# Nanobody design against an ECF-subfamily RNA polymerase sigma-70 factor

Target, from Algoriphagus boseongensis: MDSMQQKDDQYYLEQTRKGDLQAFSVLVGKYEKMVFTLCLRMLKIREEAEEAAQDSFIKVYQHLSSFKGDSKFSTWLYKITYHECLGKLRKKKIHFELNEEITPEDENHIHWENGLEILVKEEREKAIRKAIESLSSNEAAVITLFYMDELSIKEISAITSLSESNIKVVLHRGRKNLTKTLLDLSEKKLVDIK

Starting nanobody (both chains numbered sequentially, without antibody numbering): QVQLQESGGGLVQAGGSLRLSCAASRSINLFLSMNWYRQPPGMQRELVATIFSNDSTDYADSVKGRFTISRDRARNTVYLQMNSLKPEDTGVYYCNALRLLRDDSGTLMYWGQGTQVTVSS

In silico complex, binder last:
């Protein structure tokens, strides 16, 4: 989280409340990539992700007077975004796993950071995206918020309403899935060298 | 690149009506909102009306009940129907679009060239 951007948020929020759409465009420009990425990871389909991201920013604009400043604007925006995506999933009748809590196993042999270092940057980003696409929408959201946008577990809990212990389990499971994906890619590279 | 082209401005008597059009060179489904601004003589540009991608609308207090923003998605065109015009509505009217995702040049907001509206008393 960029603290200098947090100060700029308050200024542009104030101007947006007065109806300044130019100020709103600054906020859109700052968060559009993250909001779209969260939607895409949760919904999997680009057209649906674009719609959810647009609806999220519209809701923010129209309800900005409701934002009291009790949290960072980004947390409030991401909470709105998360719930827009859940609404679209329910319209599609996609079942959420109600029991997303998982008893943690001791998986201290996970070395996915090392596998990530072997890959070039572009291949690494593809591998992460592919691993995230295999996750449930809640898991994808948690992983995206934590690893791609560096939010704290407490902030993710505020956004998703998942317990901190559940988030830790999801992060642990996500690390296992990412590690497996990176190992599979590394094995393919070794075969191709021959 | 997105180009926005306004038309429909002109001279009208107080109490009259005009309909402005704004044609976009790309699908308007790309835009989070399409907007009308106006710049009265010697004054700063002000937001008049907005239509969002979900069809919700918003208006400046000074034009509520008199102006209506609408769109035709098939023609990629946004309209501003201006009724009960007052001399205070005189100015250059600009079409504006706010895109959700930046284009290849990094641009989120596009402006038309403007069309003059003059309301005589």
């Amino acid at each position: 989280m960029d603290s200098m951007q947090q100060k700029d948020d308050q200024y542009y929020l104030e101007q947006t409340r007065k109806g300044d759409l130019q100020a709103f465009s600054v906020l859109v420009g700052k968060y559009e990539k993250m909001v779209f990425t969260l939607c895409l990871r949760m919904l999997k389909i680009r057209e649906e992700a674009e719609e959810a991201a647009q609806d999220s920013f519209i809701k923010v604009y129209q309800h900005l007077s409701s934002f009291k400043g009790d949290s960072k604007f980004s947390t409030w925006l991401y909470k709105i975004t998360y719930h827009e995506c859940l609404g679209k999933l329910r319209k599609k009748k996609i079942h959420f796993e109600l029991n997303e809590e998982i008893t943690p196993e001791d998986e201290n042999h996970i070395h996915w950071e090392n596998g990530l270092e072997i890959l070039v940057k572009e291949e690494r980003e593809k591998a992460i995206r592919k691993a995230i696409e295999s996750l449930s929408s809640n898991e994808a959201a948690v992983i995206t918020l934590f690893y791609m946008d560096e939010l704290s577990i407490k902030e993710i809990s505020a956004i998703t309403s998942l317990s901190e212990s559940n988030i830790k389990v999801v992060l642990h499971r996500g690390r296992k899935n990412l590690t497996k994906t990176l190992l599979d890619l590394s094995e393919k590279k070794l075969v191709d060298i021959k | 690149q997105v180009q926005l082209q306004e038309s429909g401005g002109g001279l009208v008597q107080a109490g009259g009506s005009l309909r402005l059009s704004c044609a976009a060179s790309r699908s308007i489904n790309l835009f989070l909102s399409m907007n009308w601004y106006r710049q009265p003589p010697g004054m700063q540009r002000e937001l008049v009306a907005t239509i969002f991608s979900n069809d919700s609308t918003d208006y400046a207090d000074s034009v509520k009940g008199r102006f209506t923003i609408s769109r035709d998605r098939a023609r990629n065109t946004v309209y501003l129907q201006m009724n009960s015009l007052k001399p205070e509505d005189t100015g250059v009217y600009y079409c504006n679009a706010l895109r959700l995702l930046r284009d290849d040049s990094g641009t989120l907001m596009y402006w038309g060239q403007g069309t003059q509206v003059t309301v005589s008393s």

All structures and binding effects here are computed rather than measured, and they may be mistaken.

## Round 1: L100F

Problem: The binder's Leu100, in CDR3, rests against the target's Ala53, Gln54 and Phe57. Is predicted binding lower or higher after L100F?

Solution: Higher, and this variant becomes the current lead. Phe100 keeps those contacts and reaches the target's Glu32 and Phe36, while the binder's Leu101 gains a backbone hydrogen bond to Glu32. The broader ring probably covers more surface.

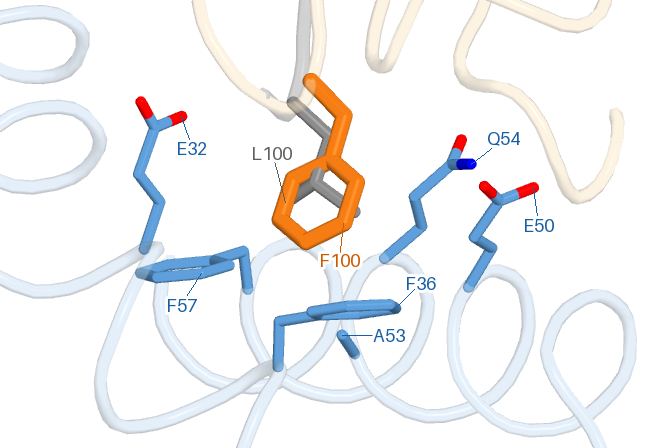
L100F (old side chain gray, new one orange) with target residues in blue, including Glu32, Phe36, Gln54 and Phe57. Throughout, dashed lines are the polar contacts of just the one model drawn; the discussion ignores those that don't recur across predictions.

## Round 2: M109L

Problem: The binder's Met109, in CDR3, touches the target's Leu21 and Gln22. Say we engineer in M109L: is the prediction a gain, a loss or no real change in binding?

Solution: A loss. Leu109 keeps Gln22 and picks up the target's Ser25 but gives up Leu21. A branched side chain may lack methionine's flexible reach.

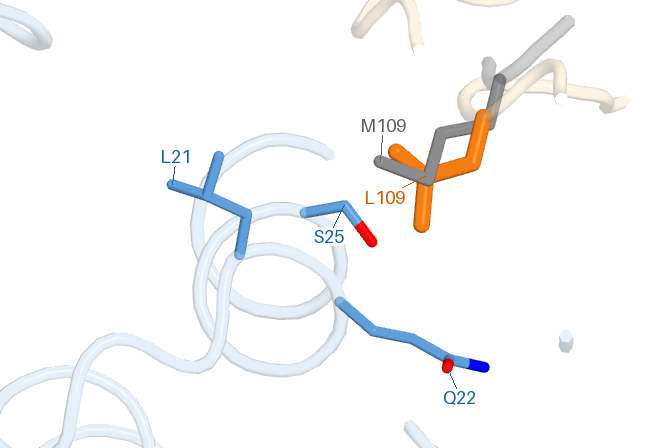
M109L with the target's Leu21, Gln22 and Ser25.

## Round 3: M109I

Problem: The current lead still has Met109 against the target's Leu21 and Gln22. What is the predicted binding verdict on M109I?

Solution: Strongly unfavorable. Isoleucine also trades Leu21 for Ser25. The contacts do not explain why it fares worse than leucine, though branching closer to the backbone may be harder to accommodate.

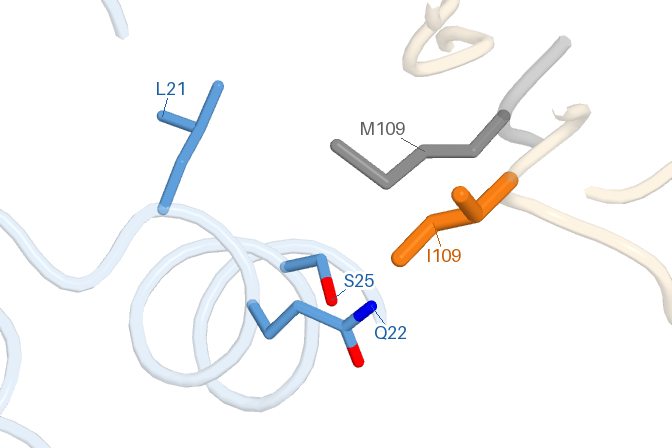
M109I with the target's Leu21, Gln22 and Ser25.

## Round 4: L101F

Problem: The binder's Leu101, in CDR3, lies against the target's Glu32 and Phe36, and its backbone hydrogen-bonds to Glu32. Is the L101F variant expected to bind less well than the current lead?

Solution: Yes, weaker binding is predicted. Phe101 touches the target's Phe36 and Glu50, but the backbone bonds from binder positions 101 and 102 to Glu32 disappear. The binder's Phe100 also exchanges the target's Phe36 for Val28, suggesting that the extra bulk displaces the loop.

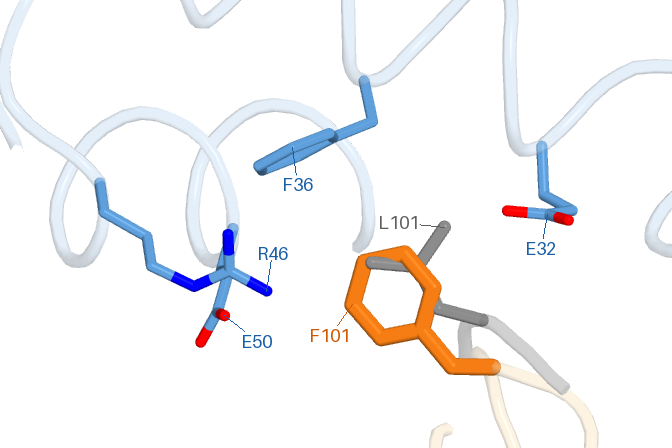
L101F with the target's Glu32, Phe36, Arg46 and Glu50.

## Round 5: L98W

Problem: The binder's Leu98, in CDR3, sits on the target's Phe24 and Ser25. Does modelled binding fall or rise with L98W?

Solution: It falls sharply. The variant cannot be placed reliably on the target, so its contacts are unknown. Tryptophan may be too large for this spot.

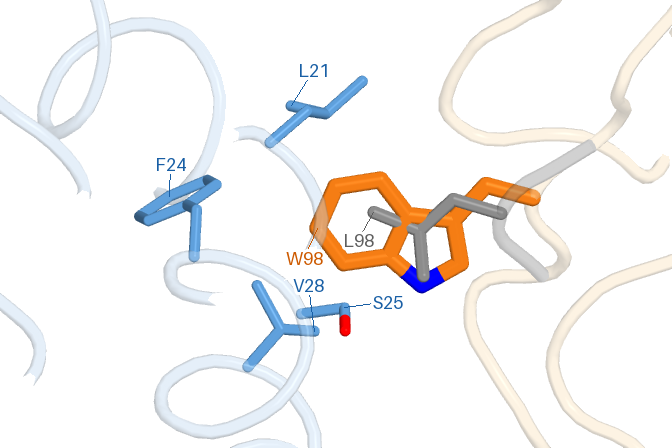
L98W with the target's Leu21, Phe24, Ser25 and Val28.

## Round 6: L98R

Problem: Suppose the same Leu98, beside the target's Phe24 and Ser25, undergoes the replacement L98R. Is a gain, a loss or no real change predicted?

Solution: A large loss, again without a trustworthy bound structure. A long, charged side chain is plausibly a poor match for the greasy surface around Phe24.

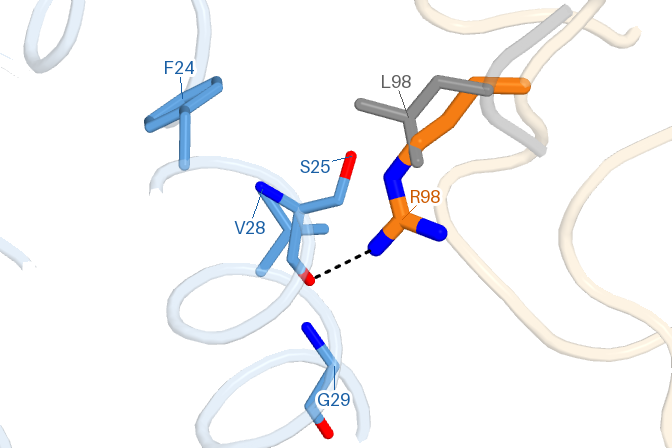
L98R with the target's Phe24, Ser25, Val28 and Gly29.

## Round 7: N54F

Problem: The binder's Asn54, in CDR2, leans on the target's Ile58. What is the computed verdict on N54F?

Solution: Unfavorable, with far weaker predicted binding. No dependable binding arrangement emerges, so the cause is uncertain. The ring may crowd the target, or the loop may need asparagine to turn.

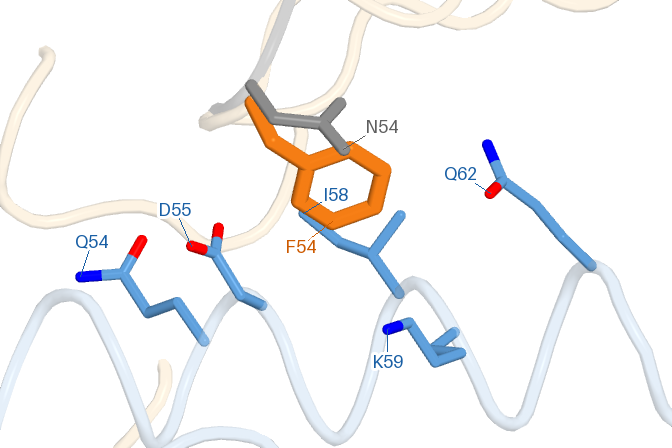
N54F, laid onto the earlier design's pose, with the target's Gln54, Asp55, Ile58 and Gln62.

## Round 8: N29D

Problem: The binder's Asn29, in CDR1, only grazes the target's Gln54 in the current lead. Is the N29D variant predicted to bind less well?

Solution: Yes, much weaker binding is predicted. Asp29 grazes Gln54 too, so the contacts offer no explanation. Its negative charge may be unwelcome near a helix carrying the target's Glu50 and Asp55.

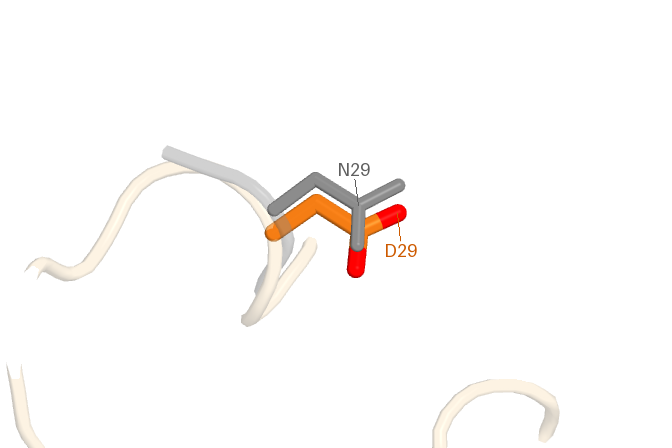
N29D, with no target residue close enough to draw.

## Round 9: S53M

Problem: The binder's Ser53, in CDR2, hydrogen-bonds to the target's Gln54. Is predicted binding lower or higher after S53M?

Solution: Much lower. Met53 touches Gln54 without bonding to it, and the binder's Leu101 loses both its bond to the target's Glu32 and its contact with Phe36. Swapping a small hydroxyl for a long nonpolar chain probably unsettles the wider fit.

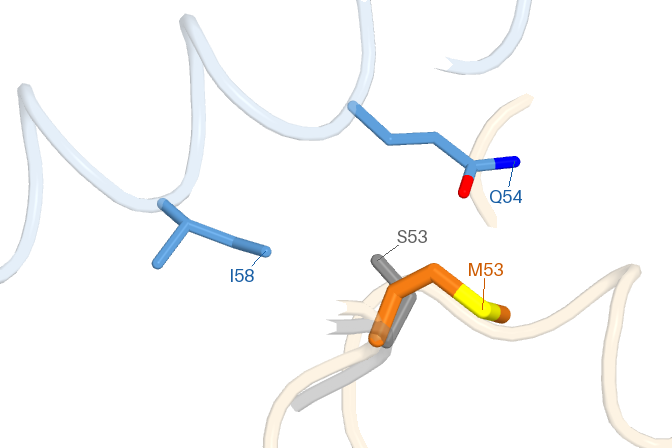
S53M with the target's Gln54 and Ile58.

## Round 10: R102V

Problem: The binder's Arg102, in CDR3, forms a salt bridge and a backbone hydrogen bond with the target's Glu32, and also bonds to the backbone of Gly29. Say we introduce R102V: predicted gain, loss or no real change?

Solution: A loss. Val102 merely rests against Glu32, and the binder's Leu32 and Phe100 lose the target's Phe24 and Phe36, respectively. Arginine's charge and reach likely anchor the loop.

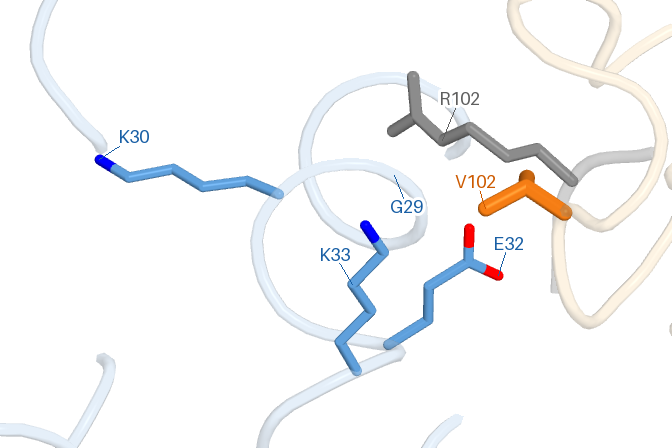
R102V with the target's Gly29, Lys30, Glu32 and Lys33.

## Round 11: F100S

Problem: The binder's Phe100 spans the target's Glu32, Phe36, Ala53, Gln54 and Phe57. What is the predicted verdict on F100S?

Solution: Favorable, and this variant becomes the current lead. Ser100 keeps only Gln54 and Phe57, and the binder's Leu101 loses its bond to Glu32. However, the backbones of the binder's Asn29 and Leu30 now bond to Gln54, and its Arg102 nestles against Glu32.

A small residue may let the loops settle better. Since phenylalanine beats leucine and serine beats phenylalanine, size alone cannot explain this position.

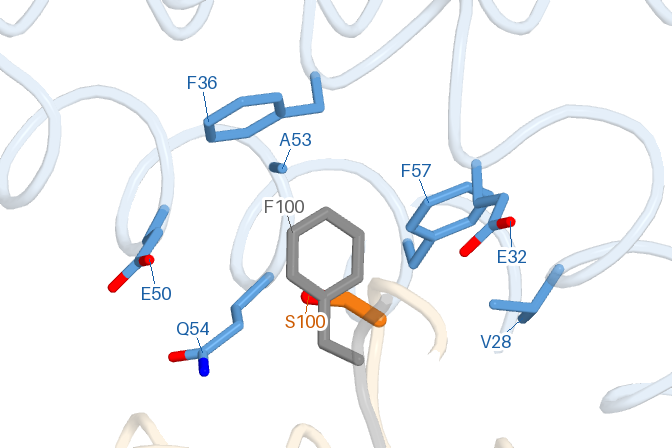
F100S with the target's Glu32, Phe36, Ala53, Gln54 and Phe57.

## Round 12: S56T

Problem: The binder's Ser56, in CDR2, hydrogen-bonds to the target's Gln62. Is the S56T variant expected to bind less well than the current lead?

Solution: No, comparable binding is expected, and the lead keeps serine. Threonine preserves the hydroxyl and the bond, and its extra methyl group seems to matter little.

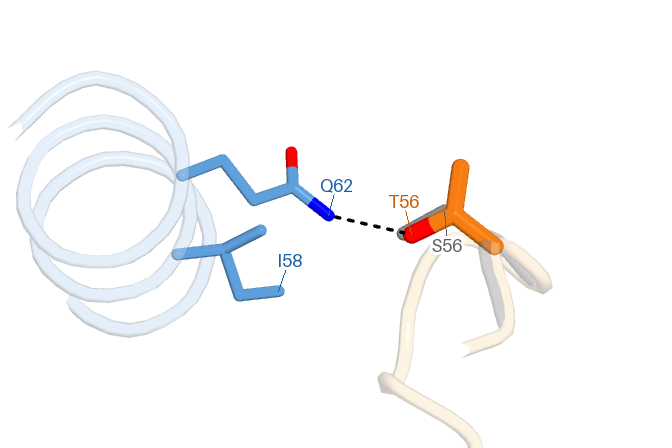
S56T with the target's Ile58 and Gln62.

## Round 13: N29S

Problem: The binder's Asn29 now bonds through its backbone to the target's Gln54. Is modelled binding lower or higher after N29S?

Solution: Neither; it is essentially the same, and Asn29 stays. Serine makes the same backbone bond. Together with N29D, tried on an earlier lead, this suggests that charge matters more here than the exact neutral side chain.

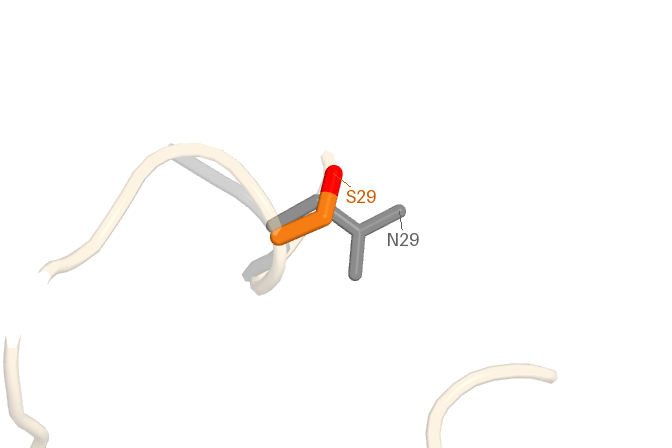
N29S, with no target residue near enough to show.

## Round 14: L98S

Problem: The binder's Leu98 still covers the target's Phe24 and Ser25. If we engineer in L98S, is a gain, a loss or no real change predicted?

Solution: A large loss. Ser98 only brushes the target's Leu21 and Ser25, and binder residues 29, 30 and 100 lose their hold on the target's Gln54. A new salt bridge from the binder's Arg102 to the target's Glu50 does not compensate. With larger, charged and smaller replacements all faring badly, a medium hydrophobic side chain seems to fit best.

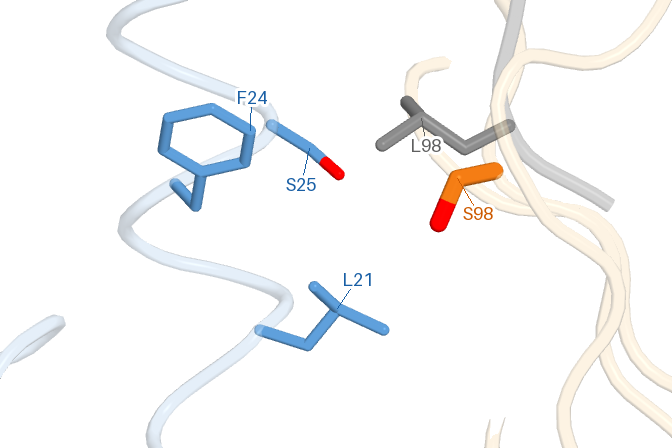
L98S with the target's Leu21, Phe24 and Ser25.

## Round 15: L32V

Problem: The binder's Leu32, in CDR1, contacts the target's Gln54 and Ile58. What is the computed verdict on L32V?

Solution: Unfavorable, with weaker predicted binding. Val32 retains Gln54 but appears too short to make the hydrophobic contact with Ile58.

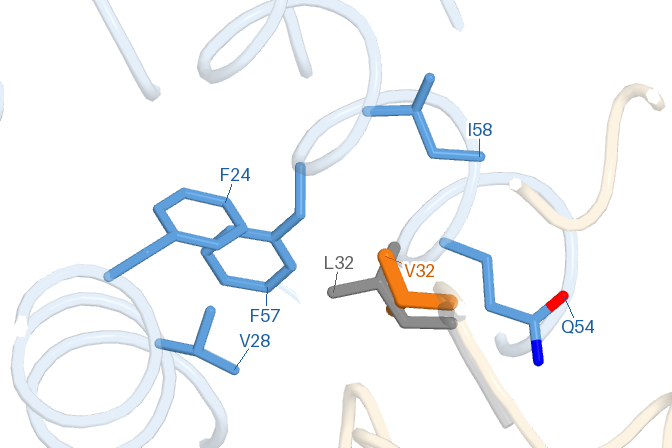
L32V with the target's Phe24, Gln54, Phe57 and Ile58.

## Round 16: L101A

Problem: The binder's Leu101 lies against the target's Glu32 and Phe36. Is weaker binding predicted for L101A?

Solution: No, similar binding is predicted, and the lead is unchanged. Ala101 just skims Glu32, the binder's Ser100 loses the target's Phe57, and its Arg102 loses packing and a backbone bond with Glu32. The contacts do not explain why this costs so little, but the position seems to tolerate trimming better than enlargement.

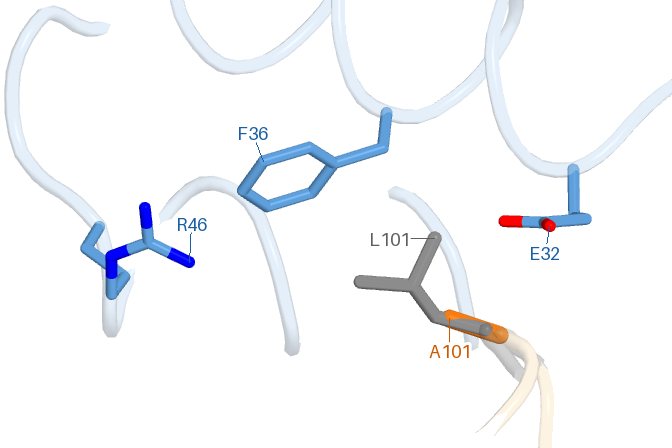
L101A with the target's Glu32, Phe36 and Arg46.

## Round 17: S33A

Problem: The binder's Ser33, in CDR1, has no consistent contact with the target. Is predicted binding lower or higher after S33A?

Solution: Neither, so Ser33 stays. Alanine makes no lasting contact either, and the hydroxyl appears dispensable.

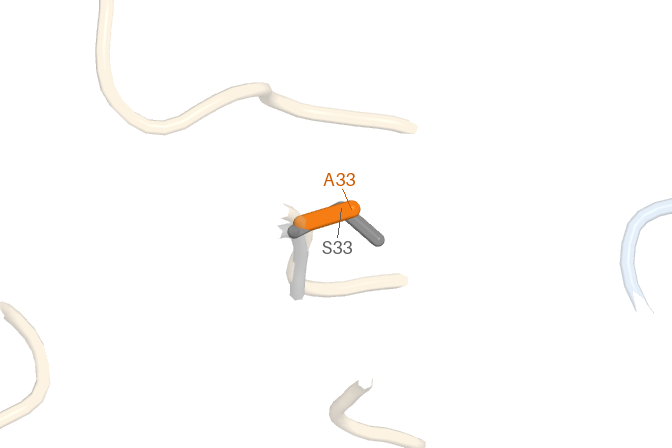
S33A, with no target residue within drawing distance.

## The resulting design

The best design overall comes from round 11 and differs from the start only by L100S. It is predicted to bind far better than the starting nanobody, with moderate confidence in the modelled interface.

Final sequence: QVQLQESGGGLVQAGGSLRLSCAASRSINLFLSMNWYRQPPGMQRELVATIFSNDSTDYADSVKGRFTISRDRARNTVYLQMNSLKPEDTGVYYCNALRSLRDDSGTLMYWGQGTQVTVSS

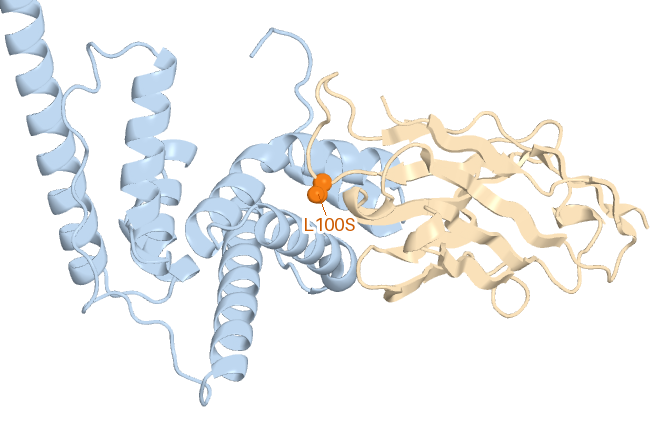
The whole final complex, with the target pale blue, the binder pale orange and the changed side chain as orange spheres.

## What this target wants

The predictions favor hydrogen bonds to the target's Gln54, from the binder's Ser53 and the backbones of residues 29 and 30. Serine is the best residue tried at binder position 100. Arg102 supplies a positive partner for the target's Glu32, and either serine or threonine at binder position 56 serves the target's Gln62.

For packing, they favor well-sized hydrophobic side chains: the binder's Leu98 on the target's Phe24 and Ser25, Leu32 on Ile58, and unbranched Met109 by Gln22. The binder's Phe52 meets the target's Ile58 and Tyr61, and its Asn35 and framework Leu47 meet Leu21, but these positions remain untested.

Within the binder, the predictions argue against bulkier residues at 53, 54, 98 and 101, smaller ones at 32, 98 and 102, branched ones at 109, and a negative charge at 29. Serine at 29 and alanine at 33 or 101 look tolerable, without a predicted gain.